# Design review: a minibinder against an EthD domain-containing protein

Target, EthD domain-containing protein: MLKVSILVTRRADLTMEAFRAYWKEKHGPLFSSQPEVKLHVRKYAQEHTGPKAPDGFAVAPFDGIAEIWFDDMAGFLGLFASKTYEEIIKPDEMKFVDRSKALFMFTETVPMIG

Starting binder: SAEELKKELDPESYMILIYLAKYFRRKARRNGADPDALRAEIERIANGMPDDKREAFEALLREEMAQ

Backbone model:
């Protein structure tokens, strides 16, 4: 099981509220409804930023995290190479995400508590 | 060829396709590899691609498998 975490930054011309609303209410359902996404993605969650961090904590400069689970790297790359990604998902990302600042983490989950 | 495709594709597309081709080469050479399951997986992924990317992927895959 591969987990891909995409650390995203909103477009400079959007408020945080507009970014959150679009991501939750428009992009999320659009992404989740695609047959090509359902073929490759096993779990999908959006991490929206919470309250301001307490003083003394170094905070990563991102506005959210898309957490997406695949069976393996071929599933992730298959989606990113797809016609669905090029024609539907990527153009919609460009409406609210500054893609030049996006970063990726490719991880394997090792459960500890829970 | 891979060199020609590298020049013809945008850099992001080429990197994805060559990574997939090398990934499937490694998977095909693992002990206990299932050729029918691998073919099915390759076909599912290739069929999701735009035609020009699919053709490029299949060419890169053939070249990688021949090594």
């Amino acid at each position: 099981m591969l987990k891909v975490s995409i650390l995203v930054t909103r477009r400079a011309d959007l408020t945080m509220e507009a970014f959150r609303a679009y991501w939750k209410e428009k992009h999320g359902p659009l992404f989740s409804s695609q047959p090509e996404v359902k073929l490759h993605v096993r779990k999908y969650a959006q991490e929206h930023t919470g309250p301001k961090a307490p003083d003394g904590f170094a905070v990563a400069p991102f506005d959210g995290i898309a957490e997406i689970w695949f069976d393996d790297m071929a599933g992730f790359l298959g989606l990113f190479a797809s016609k669905t990604y090029e024609e539907i998902i990527k153009p919609d990302e460009m409406k609210f995400v500054d893609r030049s600042k996006a970063l990726f983490m490719f991880t394997e989950t090792v459960p500890m508590i829970g | 060829s891979a060199e020609e495709l590298k020049k013809e594709l945008d850099p992001e597309s080429y990197m994805i396709l060559i990574y997939l081709a090398k990934y499937f080469r490694r998977k095909a050479r693992r002990n206990g590899a299932d050729p029918d399951a691998l073919r099915a997986e390759i076909e599912r992924i290739a069929n999701g691609m735009p035609d020009d990317k699919r053709e490029a992927f299949e060419a890169l895959l053939r070249e990688e498998m021949a090594q």

None of these binders has been made or assayed, so every structure and every effect on binding is a prediction.

## Helices 2 and 3 around target D72

The first mutant carries E41R in binder helix 3, and predicted binding is stronger. The original glutamate sits close to target D72, placing two negative charges together, whereas arginine forms a salt bridge with that aspartate. Turning a repulsion into an attraction probably accounts for the gain. This mutant becomes the current lead.

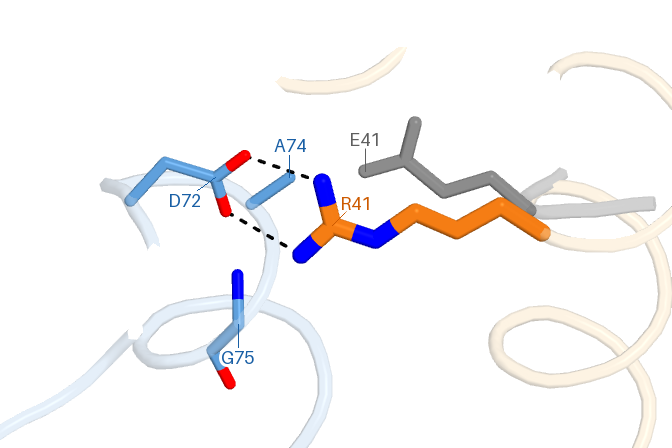
E41R beside target D72, A74 and G75, with the old side chain in gray, the new one in orange and target residues in blue. Here and below, any dashes link polar atoms that lie close in one sampled model; the discussion ignores those that don't recur across predictions.

With Y23F in helix 2 and R41L together, the modelled interface deteriorates sharply. Phenylalanine lies against target D72, M73 and A74 but lacks the hydroxyl through which tyrosine hydrogen-bonds to D72. Leucine gives up the salt bridge and finds no lasting contact. Binder K27 pairs with D72 instead, and binder I45 reaches target H40, evidently without making up the loss. The cost cannot be divided between the two substitutions, and neither is kept.

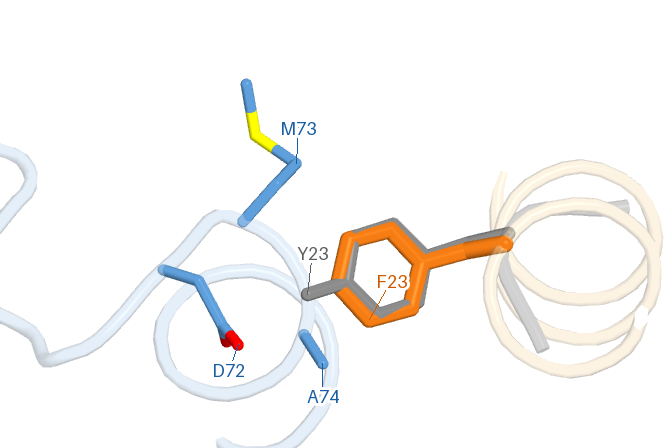
Y23F with target D72, M73 and A74.

Combining R41E with K53F in helix 4 is expected to reduce affinity. Position 41 again puts a negative charge near target D72, although binder K27 regains its salt bridge there. Position 53 trades a salt bridge to target E86 for packing against A81 and E86. Binder Y19 also loses its packing against target M73, and Y23 its packing against D72. Either broken charge pair could contribute, and the current lead stays.

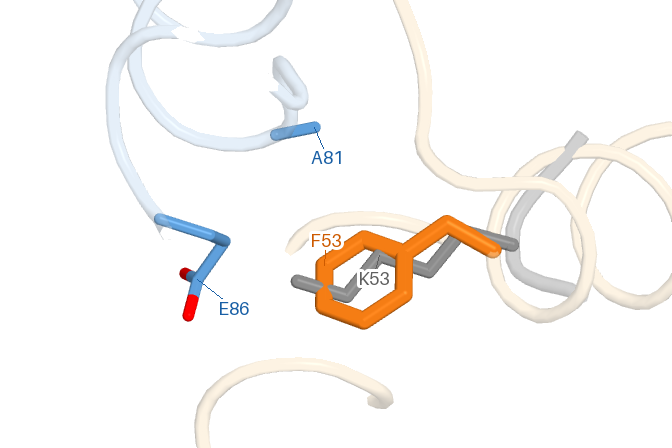
K53F with target A81 and E86.

M15Q, in helix 2, leaves predicted binding about the same. Neither methionine nor the more polar glutamine holds a contact with the target, which probably explains the indifference. The substitution is not carried forward.

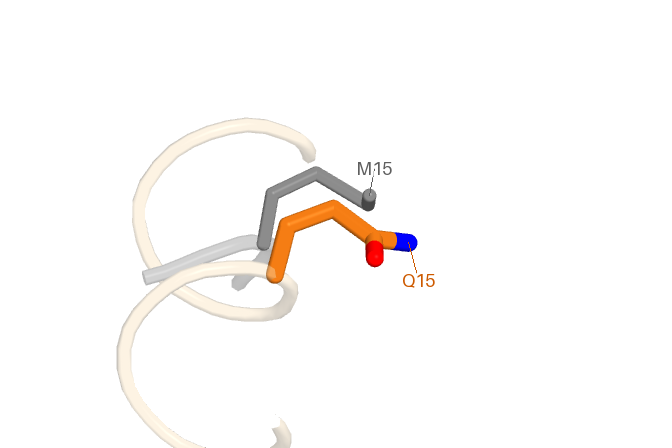
M15Q, with no target residue near enough to be drawn.

R41T makes predicted binding much weaker. The short, neutral threonine loses the salt bridge to target D72 and makes no stable contact of its own, while binder Y23 stops packing against D72. As a lone substitution, it suggests that arginine contributes more than the removal of the original negative charge. R41 stays.

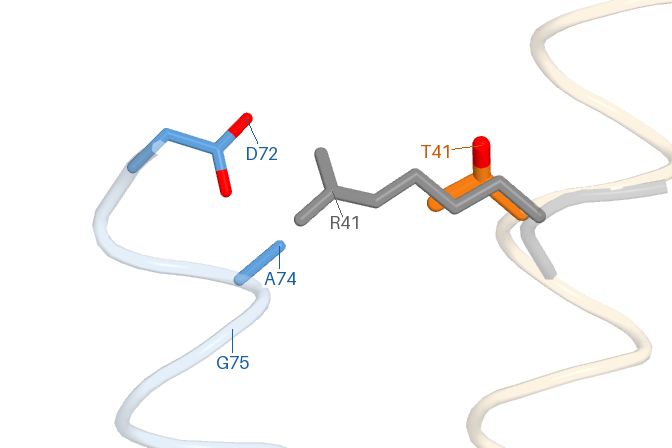
R41T with target D72, A74 and G75.

## The loop after helix 3 and position 41

The loop substitutions M49L and P50R are together predicted to be harmless, with no clear gain. Leucine rests against target A81 as methionine does. Proline lies against target S82 and K83, while arginine keeps the K83 contact and adds a salt bridge to E86. That bridge may be worth little because binder K53 already pairs with E86, or it may be offset by the lost S82 contact. The current lead is unchanged.

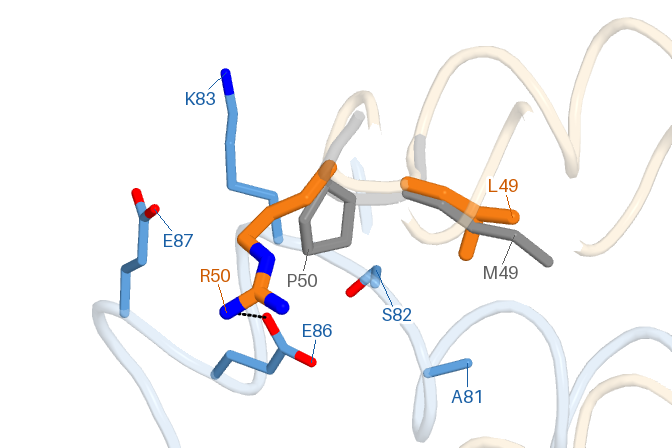
P50R and M49L with target A81, S82, K83, E86 and E87.

Back in helix 3, R41N is expected to reduce affinity greatly. Asparagine can form hydrogen bonds, but it is uncharged and much shorter than arginine, and nothing persistent replaces the bridge to target D72. Polarity alone appears insufficient here, and the mutant is dropped.

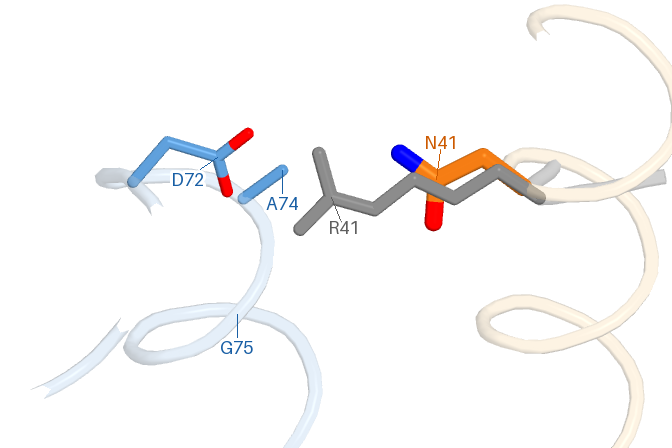
R41N with target D72, A74 and G75.

Pairing P50S in the loop with A59T in helix 4 has little effect on the modelled interface. Serine only grazes target K83, where proline rests on both S82 and K83, and position 59 makes no regular contact with either side chain. The proline's packing therefore looks dispensable, though neither substitution is adopted.

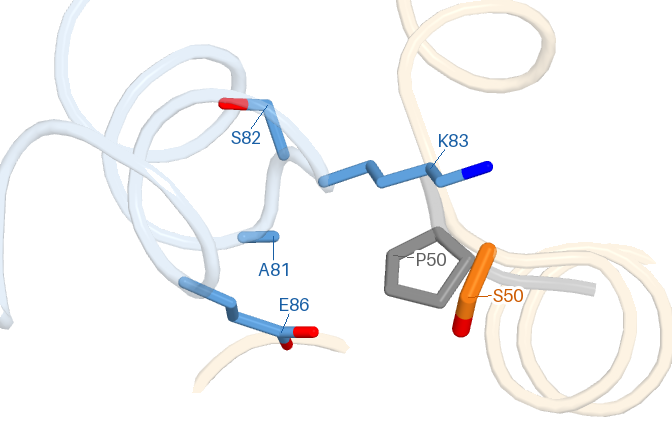
P50S with target A81, S82, K83 and E86.

## The target surface from D72 to G78

Y19V, in helix 2, is predicted to be neutral. Tyrosine covers target M73 and L77, while the smaller valine reaches only L77. Elsewhere, binder I16 gains contact with target A81 and binder Y23 loses its packing against D72. A large aromatic ring seems unnecessary at position 19, but with no gain from the change, the current lead keeps it.

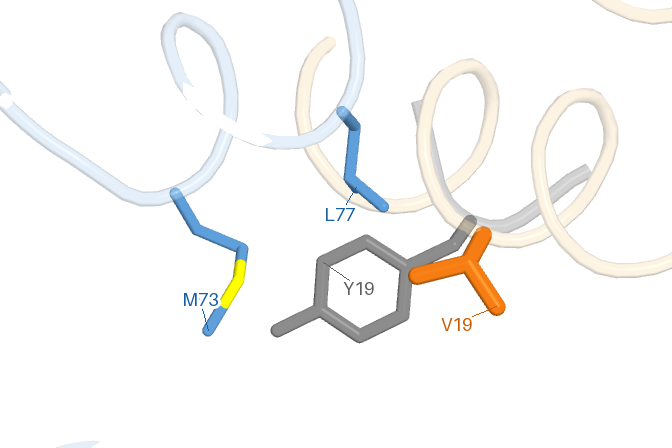
Y19V with target M73 and L77.

Predicted binding is far weaker with R41V. Valine cannot pair with target D72 and settles on no other target residue, and binder Y23 again loses its packing there. A small hydrophobic side chain thus fares like the small polar ones, pointing to the missing charge and reach as the shared cause. Arginine is retained.

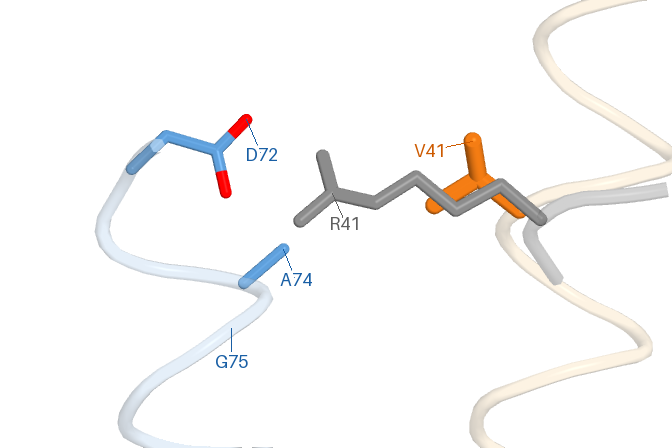
R41V with target D72, A74 and G75.

L20Y, in helix 2, is predicted to be very harmful. Leucine nestles against target A74 and L77. Tyrosine keeps both contacts, adds G78 and hydrogen-bonds to the backbone of A74 and G78. However, binder I16 comes away from target L77, and binder Y23 loses both its hydrogen bond and its packing with D72. The bulkier ring probably disturbs how the helix sits, at a cost greater than its new contacts repay. L20 stays.

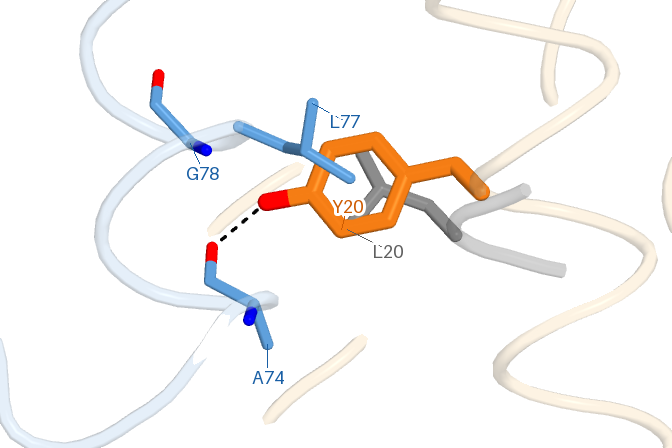
L20Y with target A74, L77 and G78.

## The region around target A81 and K83

The modelled interface deteriorates with G48D, at the end of helix 3. The backbone hydrogen bond to target K83 survives, but the added side chain presses against target E36, bringing two negative charges together. Repulsion is a likely cause, although glycine's backbone flexibility may also matter at a helix end. The current lead keeps G48.

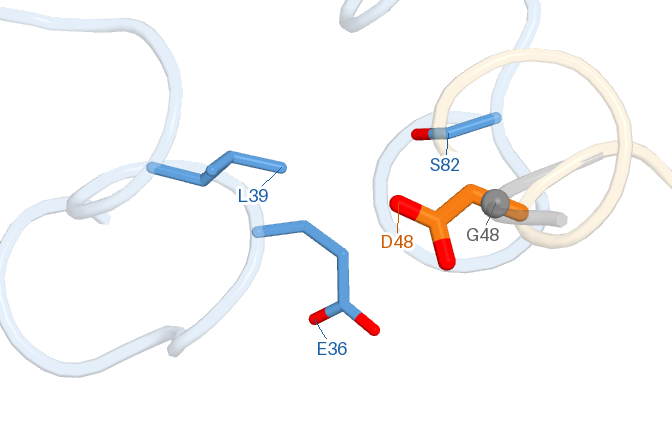
G48D with target E36, L39 and S82.

L17R, in helix 2, is expected to leave affinity essentially unchanged. Leucine only brushes target A81, whereas arginine lies against it and hydrogen-bonds to its backbone. Binder I16 also reaches A81, but packing is lost between binder Y23 and target D72 and between binder P50 and target S82. These gains and losses may cancel, and the substitution is not taken up.

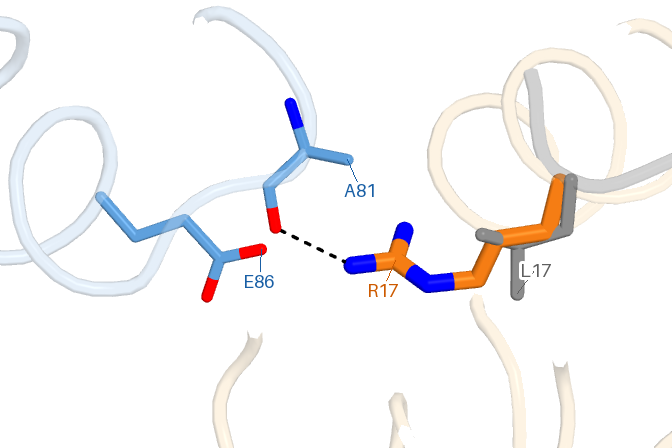
L17R with target A81 and E86.

## Helix 2 against target A74 and L77

F24L is predicted to be harmless. Phenylalanine sits against target A74, which leucine scarcely reaches. Binder Y19 loses contact with target M73 and L77, and binder Y23 loses its hydrogen bond to D72, while binder K27 gains a salt bridge to that aspartate. The lost contacts appear to be minor or compensated. F24 remains in the current lead.

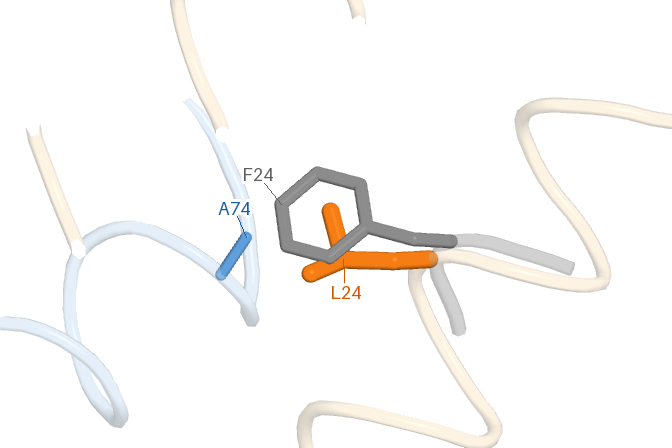
F24L with target A74.

When L20A accompanies F24L, predicted binding is much weaker. Alanine still touches target L77 but no longer reaches A74, and binder L24 makes only glancing contact with A74. Several shifts seen with F24L alone recur, including the loss of the binder Y23 hydrogen bond, and binder P50 also leaves target S82. Since F24L is tolerated by itself, the damage points to L20A, alone or in combination, probably because A74 is left poorly covered. The mutant is discarded.

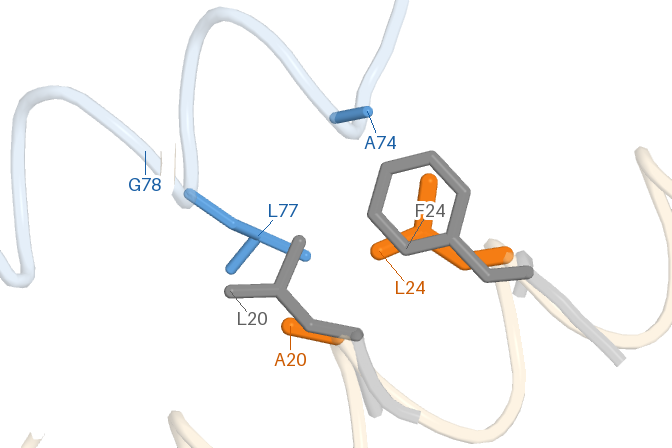
L20A and F24L with target A74, L77 and G78.

## Contacts with target L77 and L39, and the binder loops

Y19N in helix 2 together with R44Q in helix 3 is expected to enhance affinity. Asparagine keeps the contact with target L77 and gives up M73, while glutamine settles against target L39, which arginine only skims. Binder E12 gains a salt bridge to target R99, and binder I16 gains packing against A81.

The smaller side chains may let the binder seat a little differently. Neither substitution is examined alone, so the credit belongs to the pair, and the I16 contact is unlikely to be the whole explanation because it also appears in neutral mutants. This design, carrying Y19N, E41R and R44Q, becomes the current lead.

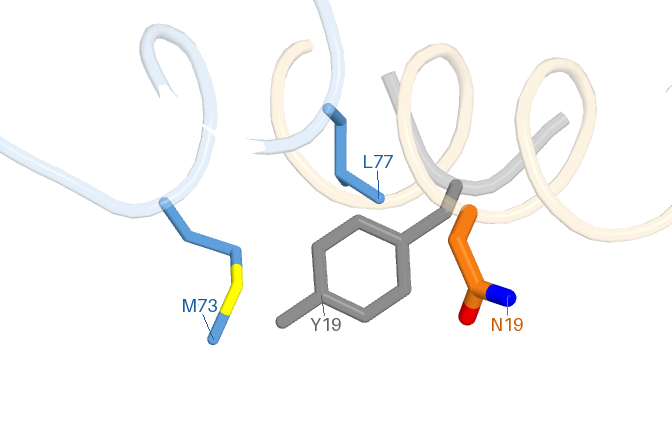
Y19N with target M73 and L77.

With R41F and Q44F, both in helix 3, the modelled interface deteriorates severely. In the current lead, these positions supply the salt bridge to target D72 and the packing against L39. The mutant cannot be placed reliably on the target, so there are no new contacts to interpret. Losing arginine is consistent with the earlier results at position 41, but the share due to Q44F is unknown. Both substitutions are rejected.

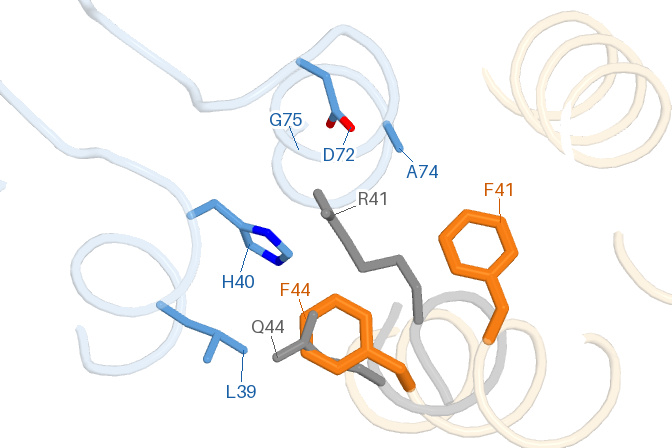
R41F and Q44F with target L39, H40, D72, A74 and G75.

The loop substitutions N31R and P50S leave predicted binding roughly level with the current lead. Position 31 has no lasting target contact before or after. Serine again exchanges proline's packing against target S82 and K83 for a light touch on K83, and binder F24 loses contact with target A74. This agrees with the earlier tolerance at positions 24 and 50, and neither substitution is kept.

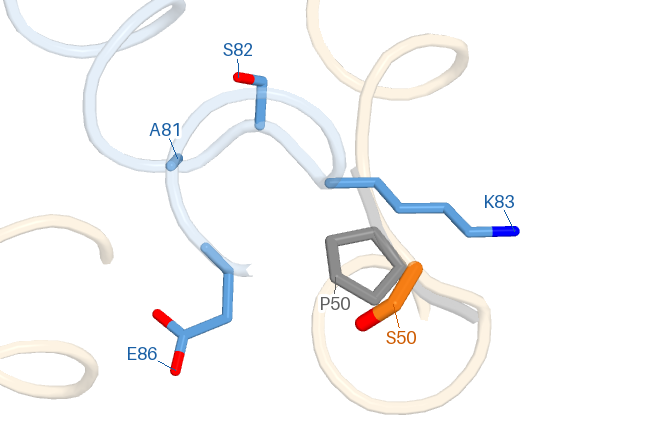
P50S with target A81, S82, K83 and E86.

## The whole interface

The best design overall carries Y19N, E41R and R44Q. Its predicted binding is much stronger than that of the starting binder, and its interface is modelled with confidence.

Final binder: SAEELKKELDPESYMILINLAKYFRRKARRNGADPDALRARIEQIANGMPDDKREAFEALLREEMAQ

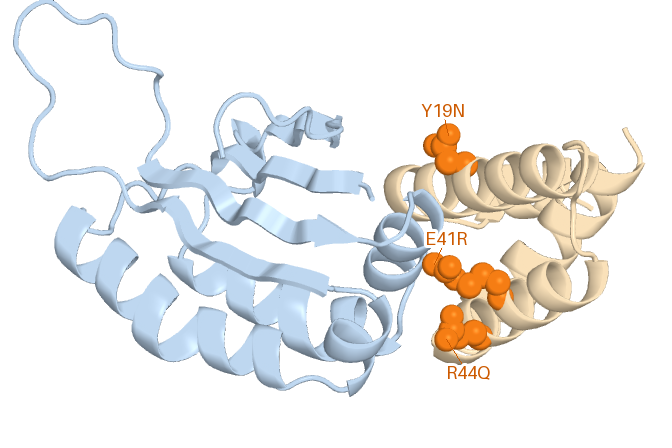
The final complex, with the target in pale blue, the binder in pale orange and the side chains changed by Y19N, E41R and R44Q as orange spheres.

The predictions most clearly favor a long, positively charged side chain at binder position 41, facing target D72. Arginine is the only such residue examined, and every mutant that replaces it is predicted to bind more weakly. They also favor a medium-sized hydrophobic residue at position 20, against target A74 and L77. Leucine fits, while tyrosine appears too large and alanine, at least alongside F24L, too small.

Around these anchors, the models favor binder N19 and Q44 as a pair, touching target L77 and L39 and accompanied by a salt bridge from binder E12 to target R99. Glycine is preferred to aspartate at position 48, near target E36. Binder I16, Y23, I45 and K53 also contact the target, though their individual worth is not established. Positions 15, 17, 24, 31, 49, 50 and 59 accept the substitutions tried, without benefit.

For predicted affinity, the changes to avoid are placing acidic side chains beside target D72 or E36, losing the charge and reach of binder R41, and altering the size of binder L20, even when a replacement offers extra hydrogen bonds.